A tyrosine in a loop beside a β-sheet is the landmark of this site, on a YD repeat-containing protein from a Bacteroidales bacterium. The starting 66-residue minibinder reaches it from several directions. Nobody has measured binding here: the structures and outcomes all come from prediction.

Target sequence: MKKILSALLLATIVSASALAQEYKGSLLYDVKGDVKEMKVKSKNPLARYAKKLKFADNGQRINDYMTYNDAGLPIGYGMNLGGKVRTLKVEYDASERPSVITMSVDGAIMRIENVYEGDRLASRRLSSPVGTRETVWTYSDEKRDAHGNWTERRVSETVTDRDPSKSGTETYTETREITYR

Starting binder: MRIRVIDLDLDDFSESDLEELFEELFGPSASSYTREERVFLAGVIFVFYDPDEIRKIIKRLRKRRR

Computed backbone of the complex, before any changes:
């Protein structure tokens, strides 16, 4: 049957074209699929976007500074300020999920460490060996769209500080709107 | 693979600009970070925000300083 043969040929061609896909920029933001843009509402300024983040047809984030590796994953950038280069580097696990984000200057390091439970991002931890605090964001009660990406989630933000009066836990809701091609 | 380095000095940015940016974005919670943490986080916030919007915010903050 001609349709069966054509489907096999199309599946082969699509597989070869998928190997030519240049960029997987949305994976840094825990979003899968052919994302055009997204907007995140959150109390956490490290999770919200003042404007929509946009992605080109080739999967690269529009108007970013990131270097992408040969697998198409964003791996970091450097920022020269005052003769010092501050760098952000992203490490990925075997499933191409961001696992550790390291931010450094002159040997000082801050880290965001991601923990996954199955296919979901369960928590993130921000820490620094030279700082006085650690922050853990723990995620629960996710609502997901038809593409499997979260659009609403509960956040438990726990701050542990050397000064106990600055330590504590706060809960809030994060939402995001994702537009696909 | 070499990570691209942007040169903020050519854009006339300072550490003070980035520290004030952090305070603008984090508001009251900024006091929960050390000074070094605020400058460091502000310096890499371009991953999470549109750089053009950040430039507009920095220009506004500079006017308030003067």
């Amino acid at each position: 049957m001609k349709k069966i043969l054509s489907a096999l040929l199309l599946a082969t061609i699509v597989s070869a074209s998928a190997l030519a896909q240049e960029y997987k920029g949305s994976l840094l933001y825990d979003v899968k699929g052919d994302v055009k843009e997204m907007k995140v509402k959150s109390k956490n300024p490290l999770a919200r976007y003042a404007k929509k983040l946009k992605f080109a047809d080739n999967g690269q984030r529009i108007n970013d500074y990131m270097t992408y590796n040969d697998a198409g994953l964003p791996i970091g950038y450097g920022m020269n300020l005052g003769g010092k280069v501050r760098t952000l580097k992203v490490e990925y696990d075997a499933s191409e999920r961001p696992s550790v984000i390291t931010m450094s200057v002159d040997g000082a390091i801050m880290r965001i460490e991601n923990v996954y439970e199955g296919d979901r991002l369960a928590s993130r931890r921000l820490s620094s060996p030279v700082g006085t605090r650690e922050t853990v964001w723990t995620y629960s009660d996710e609502k997901r769209d038809a593409h499997g990406n979260w659009t609403e989630r509960r956040v438990s933000e726990t701050v542990t500080d050397r000064d106990p009066s600055k330590s504590g836990t706060e809960t809030y809701t994060e939402t995001r709107e994702i537009t696909y091609r | 693979m070499r990570i691209r380095v942007i040169d903020l000095d050519l854009d006339d940015f300072s550490e003070s600009d980035l520290e004030e940016l952090f305070e603008e974005l984090f508001g009251p919670s900024a006091s929960s970070y050390t000074r070094e943490e605020r400058v460091f986080l502000a310096g890499v916030i371009f991953v999470f925000y549109d750089p053009d919007e950040i430039r507009k915010i920095i220009k506004r903050l500079r006017k308030r300083r003067r």

That tyrosine is the target's Tyr65. Binder residues 4 to 8 pair with the target strand at Gly78 to Asn80, while the binder's third helix lies against target Leu46, Leu88, Met103 and Met110. Each round makes replacements in the best binder so far, the reference, and is judged against it.

## Round 1: positions 4 and 8

With arginine 4 to alanine and leucine 8 to phenylalanine, the binder is predicted to bind about equally well. Ala4 gives up the arginine's hydrogen bonds to the backbone of target Tyr65 and Met66, while Phe8 adds a contact with Tyr65. Both keep their main-chain bonds to the target, which may matter more than either side chain.

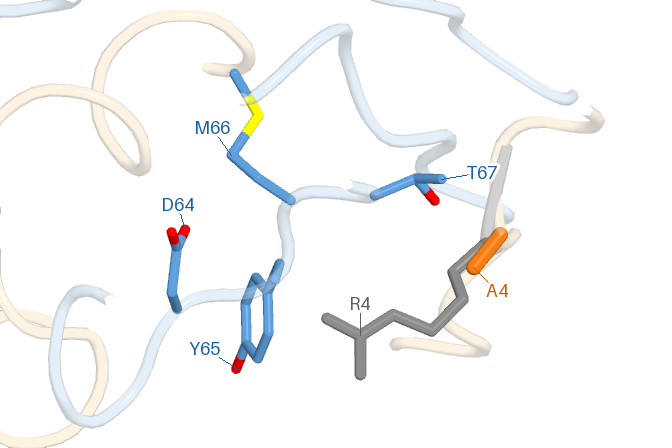
Arginine 4 to alanine near target Tyr65, Met66 and Thr67, with the old side chain gray, the new one orange and target residues blue. These views use one predicted model apiece and draw its polar contacts as dashes; the text counts only contacts that most of the models share.

## Round 2: positions 9, 15 and 48

Here we have aspartate 9 to serine, glutamate 15 to proline and phenylalanine 48 to leucine, and predicted binding holds. A hydrogen bond to target Gly82 and a salt bridge to target Arg86 disappear. Leu48, still hydrophobic, moves from the target's Leu46 and Tyr49 to its Tyr29 and Arg61. The lost polar links look dispensable, unless the new contacts compensate. The reference stays.

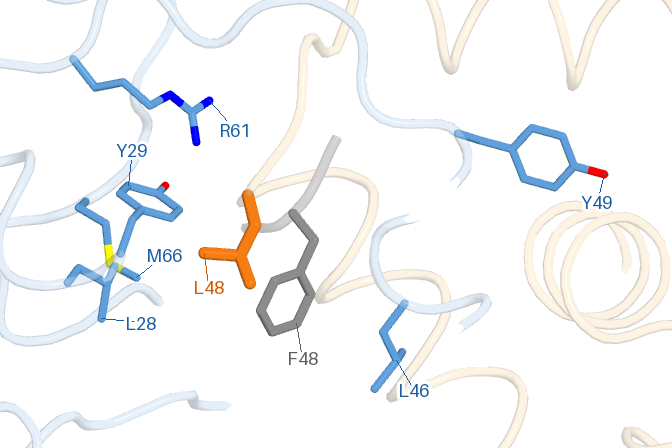
Phenylalanine 48 to leucine among target Tyr29, Leu46, Tyr49 and Arg61.

## Round 3: positions 5, 46 and 48

After valine 5 to histidine, phenylalanine 46 to tyrosine and phenylalanine 48 to arginine, modelled binding falls sharply. No reliable complex emerges. The original side chains made nonpolar contacts with target Val85, Tyr65 and Leu46, respectively, and every replacement is more polar. Charge at 48 is a plausible culprit, but the three cannot be separated.

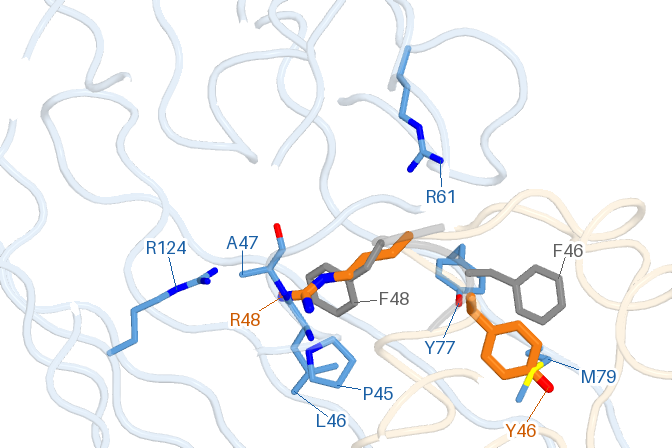
Phenylalanine 48 to arginine and phenylalanine 46 to tyrosine, laid onto the earlier pose near target Leu46, Arg61 and Tyr77.

## Round 4: position 47

Valine 47 to alanine gives about the same predicted affinity. Alanine loses the packing against target Met66 and Leu88 but keeps the backbone hydrogen bonds to target Tyr29 and Arg61. Apparently the valine side chain contributes little.

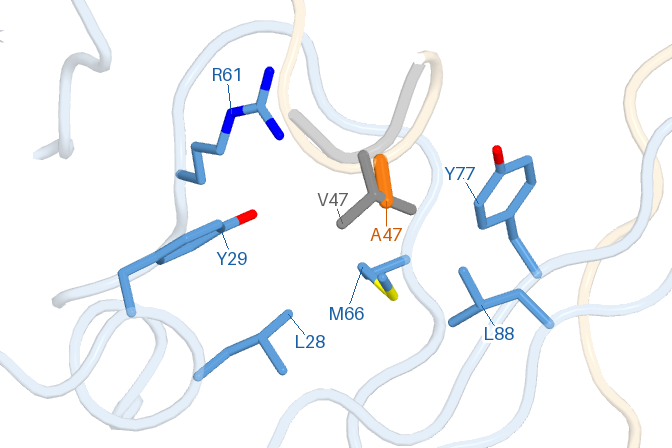
Valine 47 to alanine near target Tyr29, Arg61, Met66 and Leu88.

## Round 5: position 51

The proline 51 to phenylalanine variant is expected to bind much as the reference does. Either ring rests on target Tyr65. Small contacts come and go elsewhere, and the larger ring seems to buy nothing overall.

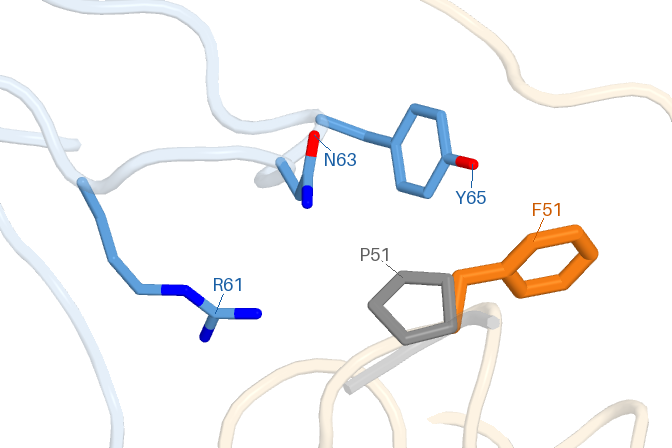
Proline 51 to phenylalanine beside target Arg61, Asn63 and Tyr65.

## Round 6: position 7

For aspartate 7 to leucine, the prediction is that binding holds. The aspartate lies against target Asn80, which leucine only grazes. This polar neighbour probably offers a greasy side chain little.

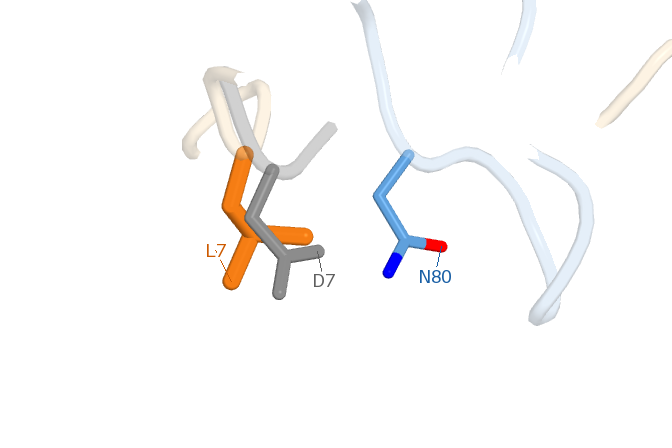
Aspartate 7 to leucine beside target Asn80.

## Round 7: position 32

Modelled binding after serine 32 to aspartate moves neither up nor down. The serine's hydrogen bonds to target Arg133 give way to salt bridges with target Arg133 and Lys166. The charges suit each other, but exposed pairs often barely repay the cost of shedding water. We still have the starting design as reference.

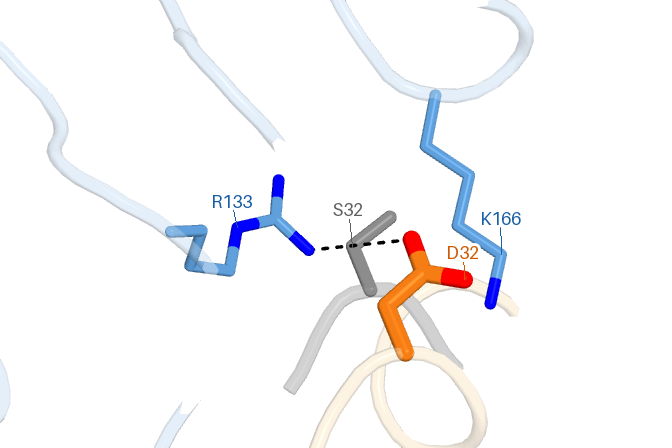
Serine 32 to aspartate with target Arg133 and Lys166.

## Round 8: position 47

Valine 47 to arginine brings a gain in predicted affinity. Leaving target Met66 and Leu88, the side chain lies against target Tyr65 and Tyr77, and the backbone bond to target Arg61 survives. Aromatic rings suit arginine's long stem and flat, charged tip, so it probably reaches surface that valine and alanine cannot. This becomes the reference.

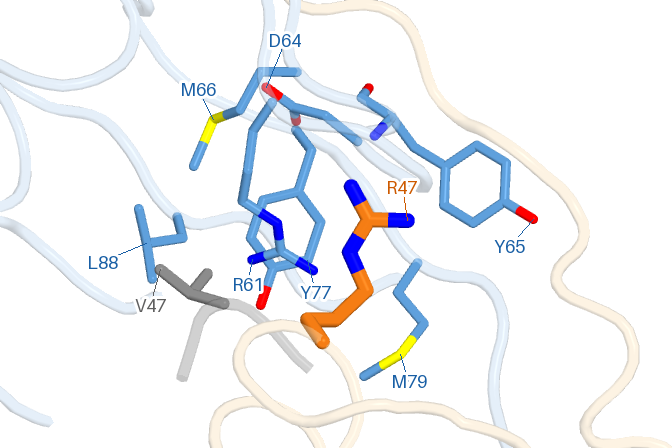
Valine 47 to arginine among target Tyr65, Met66, Tyr77 and Leu88.

## Round 9: positions 42, 43 and 49

Combining alanine 42 to asparagine, glycine 43 to glutamate and tyrosine 49 to glutamate gives a variant predicted to bind far worse. It has no dependable placement on the target. In the reference, Ala42 has no steady contact, Gly43 skims target Tyr77 and Met79, and the binder's Tyr49 hydrogen-bonds to the backbone of target Pro45 and Arg48. Crowding or lost bonds could be responsible, but no single replacement can be blamed.

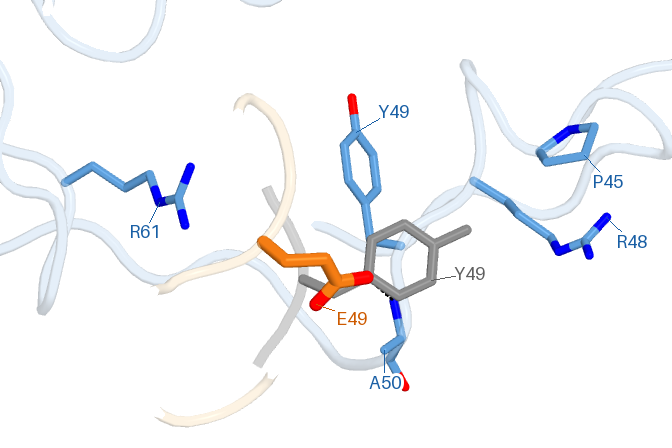
Tyrosine 49 to glutamate near target Pro45, Arg48 and Ala50.

## Round 10: positions 29, 47 and 49

Next come serine 29 to glycine, arginine 47 to lysine and tyrosine 49 to isoleucine, and predicted binding worsens greatly. The model cannot settle on a complex. Lysine lacks arginine's flat tip for the target's tyrosines, and isoleucine cannot make the old side-chain hydrogen bonds at 49. Ser29 hardly meets the target, though glycine could loosen its helix. Any of these may contribute.

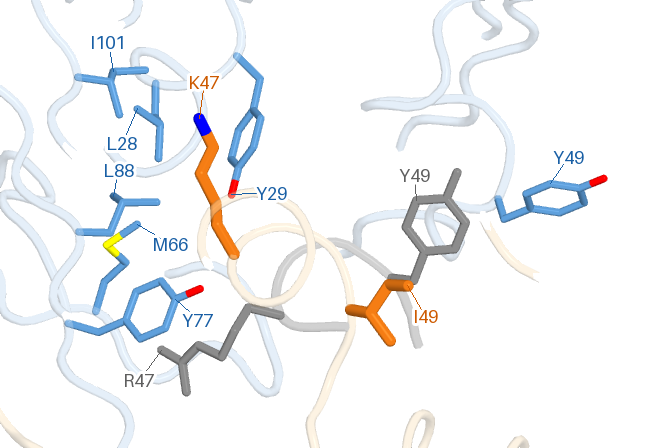
Arginine 47 to lysine and tyrosine 49 to isoleucine near target Tyr29, Tyr49, Tyr77 and Leu88.

## Round 11: positions 46 and 49

With phenylalanine 46 to methionine and tyrosine 49 to glutamate, modelled binding moves upward. Neither residue at 46 has a steady contact here, and Glu49 gives up the tyrosine's hydrogen bonds, merely brushing target Tyr49 and Lys51. The binder's strand picks up some packing, but the contacts do not really explain the gain. Both replacements enter the reference, so Glu49 is evidently not always harmful.

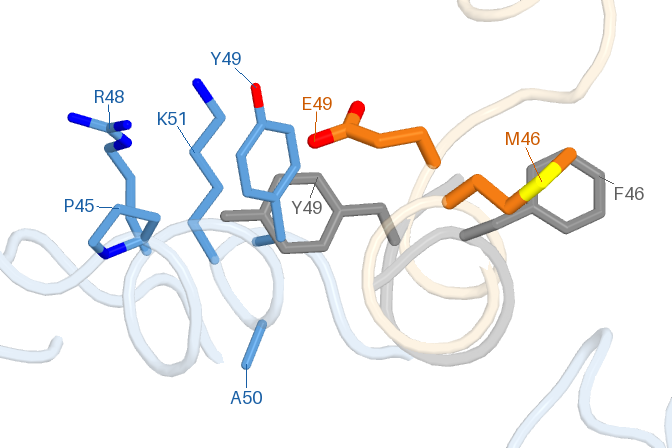
Tyrosine 49 to glutamate and phenylalanine 46 to methionine, with target Pro45, Arg48, Tyr49 and Lys51.

## Round 12: position 32

Serine 32 to arginine causes a large loss of predicted affinity. Where serine hydrogen-bonds to target Arg133, arginine reaches the backbone of target Lys43 and forms salt bridges with target Glu157 and Glu170. These look attractive, but the binder shifts, and its strand loses packing on target Tyr77, Asn80 and Leu81. Perhaps the rest of this binder fits the new position poorly. The reference stays.

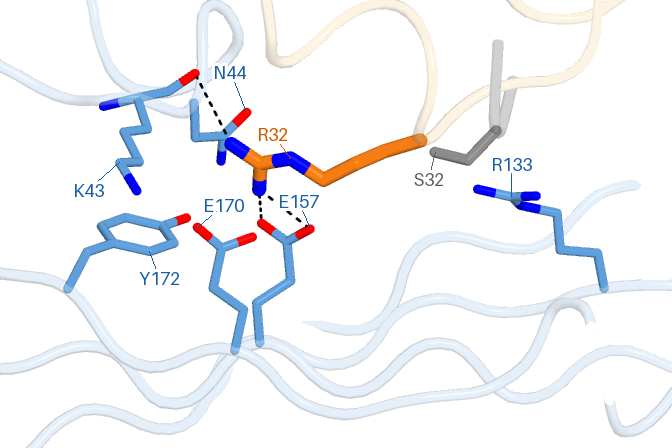
Serine 32 to arginine, with the old binder laid onto the new pose, near target Lys43, Arg133, Glu157 and Glu170.

## Round 13: positions 33, 41 and 45

The variant with tyrosine 33 to alanine, leucine 41 to glycine and isoleucine 45 to valine is expected to bind far worse. No convincing complex forms. All three side chains shrink: Tyr33 had engaged target Arg133, Leu41 target Leu46 and Met110, and Ile45 target Leu46. Lost packing, with a helix-weakening glycine, is a reasonable explanation.

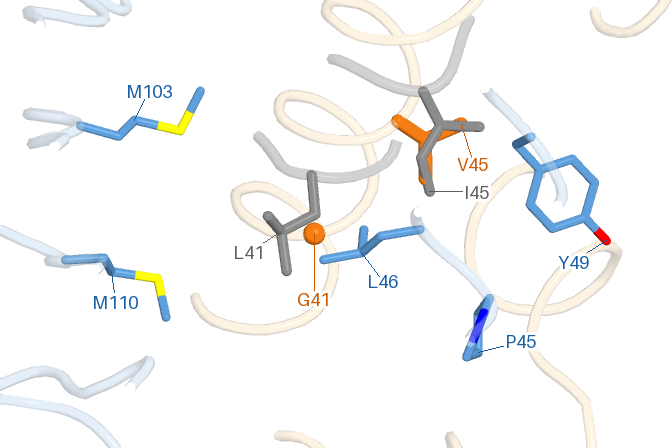
Leucine 41 to glycine and isoleucine 45 to valine near target Pro45, Leu46 and Met110.

## Round 14: positions 2, 32 and 43

Now we have arginine 2 to serine, serine 32 to arginine and glycine 43 to glutamate, and predicted binding improves. Position 2 remains at the fringe, near target Thr67. The binder shifts again, with Arg32 leaving the serine's partner, target Arg133, for target Lys43, Glu157 and Glu170. Glu43, where glycine only skimmed target Met79, forms a salt bridge with target Arg86 and touches target Met110.

Since Arg32 alone is predicted to do harm, its companions matter. Glu43 may anchor the shifted position, although its effect is not separated from that of Ser2. All three enter the reference.

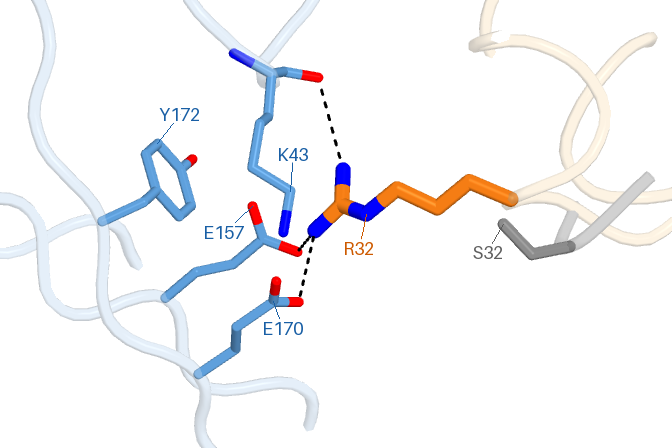
Serine 32 to arginine, with the old binder laid onto the new pose, beside target Lys43, Glu157, Glu170 and Tyr172.

## Round 15: positions 26 and 47

After phenylalanine 26 to methionine and arginine 47 to alanine, modelled binding drops steeply. Met26 keeps target Pro45 but loses target Arg48. In the shifted reference, Arg47 lies along target Arg86, Leu88 and Met103 and hydrogen-bonds to the backbone of target Thr87 and Ser104, despite the like charge on Arg86. Alanine loses nearly all of this. That is probably the larger cost, and fits round 4, where only a valine was being given up. Met26 may share the blame.

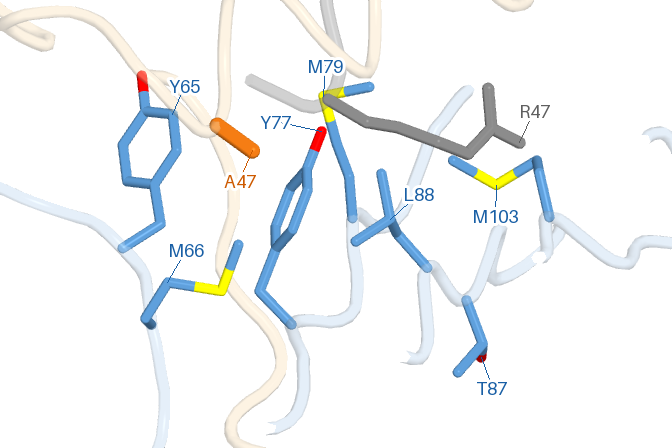
Arginine 47 to alanine near target Tyr77, Thr87, Leu88 and Met103.

## Round 16: positions 25 and 26

Leucine 25 to alanine with phenylalanine 26 to glutamine gives a large predicted loss. The binder finds no reliable position. Leu25 only grazes target Lys51, whereas Phe26 rests on target Pro45 and Arg48, so losing the ring is the likelier cause. The leucine could also be supporting the binder's own fold.

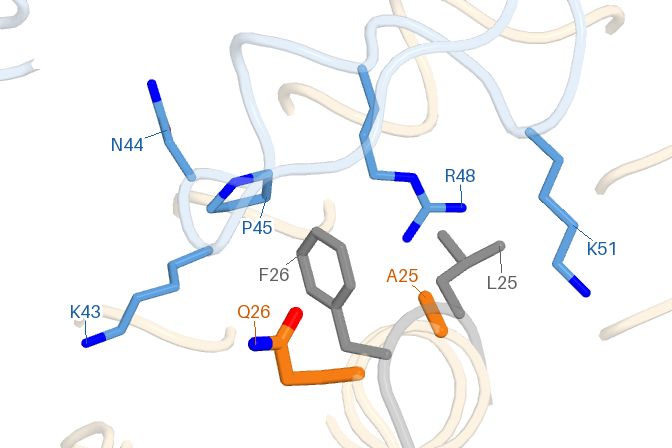
Phenylalanine 26 to glutamine and leucine 25 to alanine, laid onto the earlier pose near target Pro45, Arg48 and Lys51.

## Round 17: position 26

The phenylalanine 26 to tyrosine variant is predicted to bind about equally well. Its ring stays on target Pro45 and Arg48, and its hydroxyl adds a hydrogen bond to the backbone of target Lys43, with no clear benefit. The ring seems to be what counts, and the reference keeps phenylalanine.

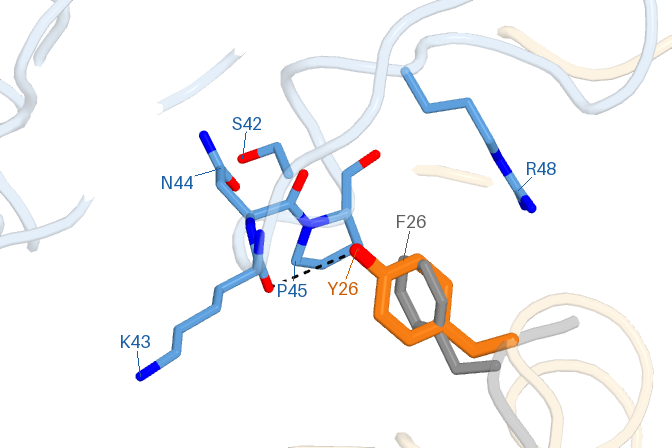
Phenylalanine 26 to tyrosine beside target Lys43, Pro45 and Arg48.

## What this target wants

The best design comes from round 14 and carries Ser2, Arg32, Glu43, Met46, Arg47 and Glu49. Its interface is modelled with confidence, and it is predicted to bind far better than the starting design.

Final binder: MSIRVIDLDLDDFSESDLEELFEELFGPSASRYTREERVFLAEVIMRFEDPDEIRKIIKRLRKRRR

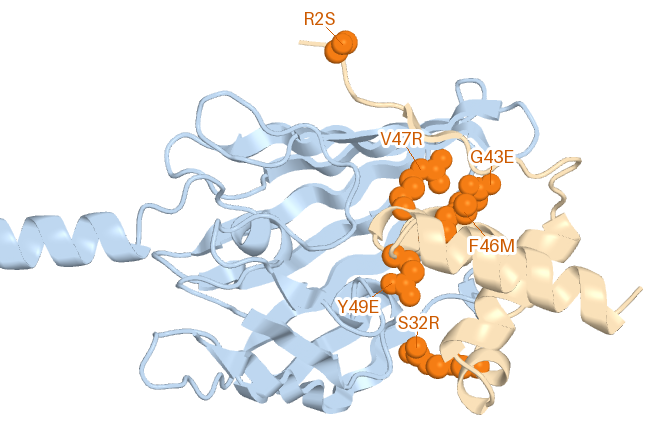
The whole final complex, with the target pale blue, the binder pale orange and side chains that differ from the start as orange spheres.

The predictions favor a binder strand, around residues 4 to 10, whose backbone pairs with target Gly78 to Gly82, with some freedom in its side chains. Beside it they favor a hydrophobic helical face, with Phe40, Val44, Ile45 and Phe48 covering the target's Leu46, Leu88, Met103, Met110 and Leu126. Position 26 appears to want an aromatic ring against target Pro45 and Arg48.

Arginine at 47 is the one replacement that improves predicted binding by itself. Met46 and Glu49 are favored as a pair. Arg32, facing target Glu157 and Glu170, is favored only in company with Ser2 and Glu43, the latter facing target Arg86.

The predictions discourage trimming the helical face, putting charge at 48, or giving up Arg47 or the ring at 26, though each warning rests on combined replacements. They also caution against judging by salt bridges alone, since the same Arg32 bridges appear in both a large predicted loss and a gain.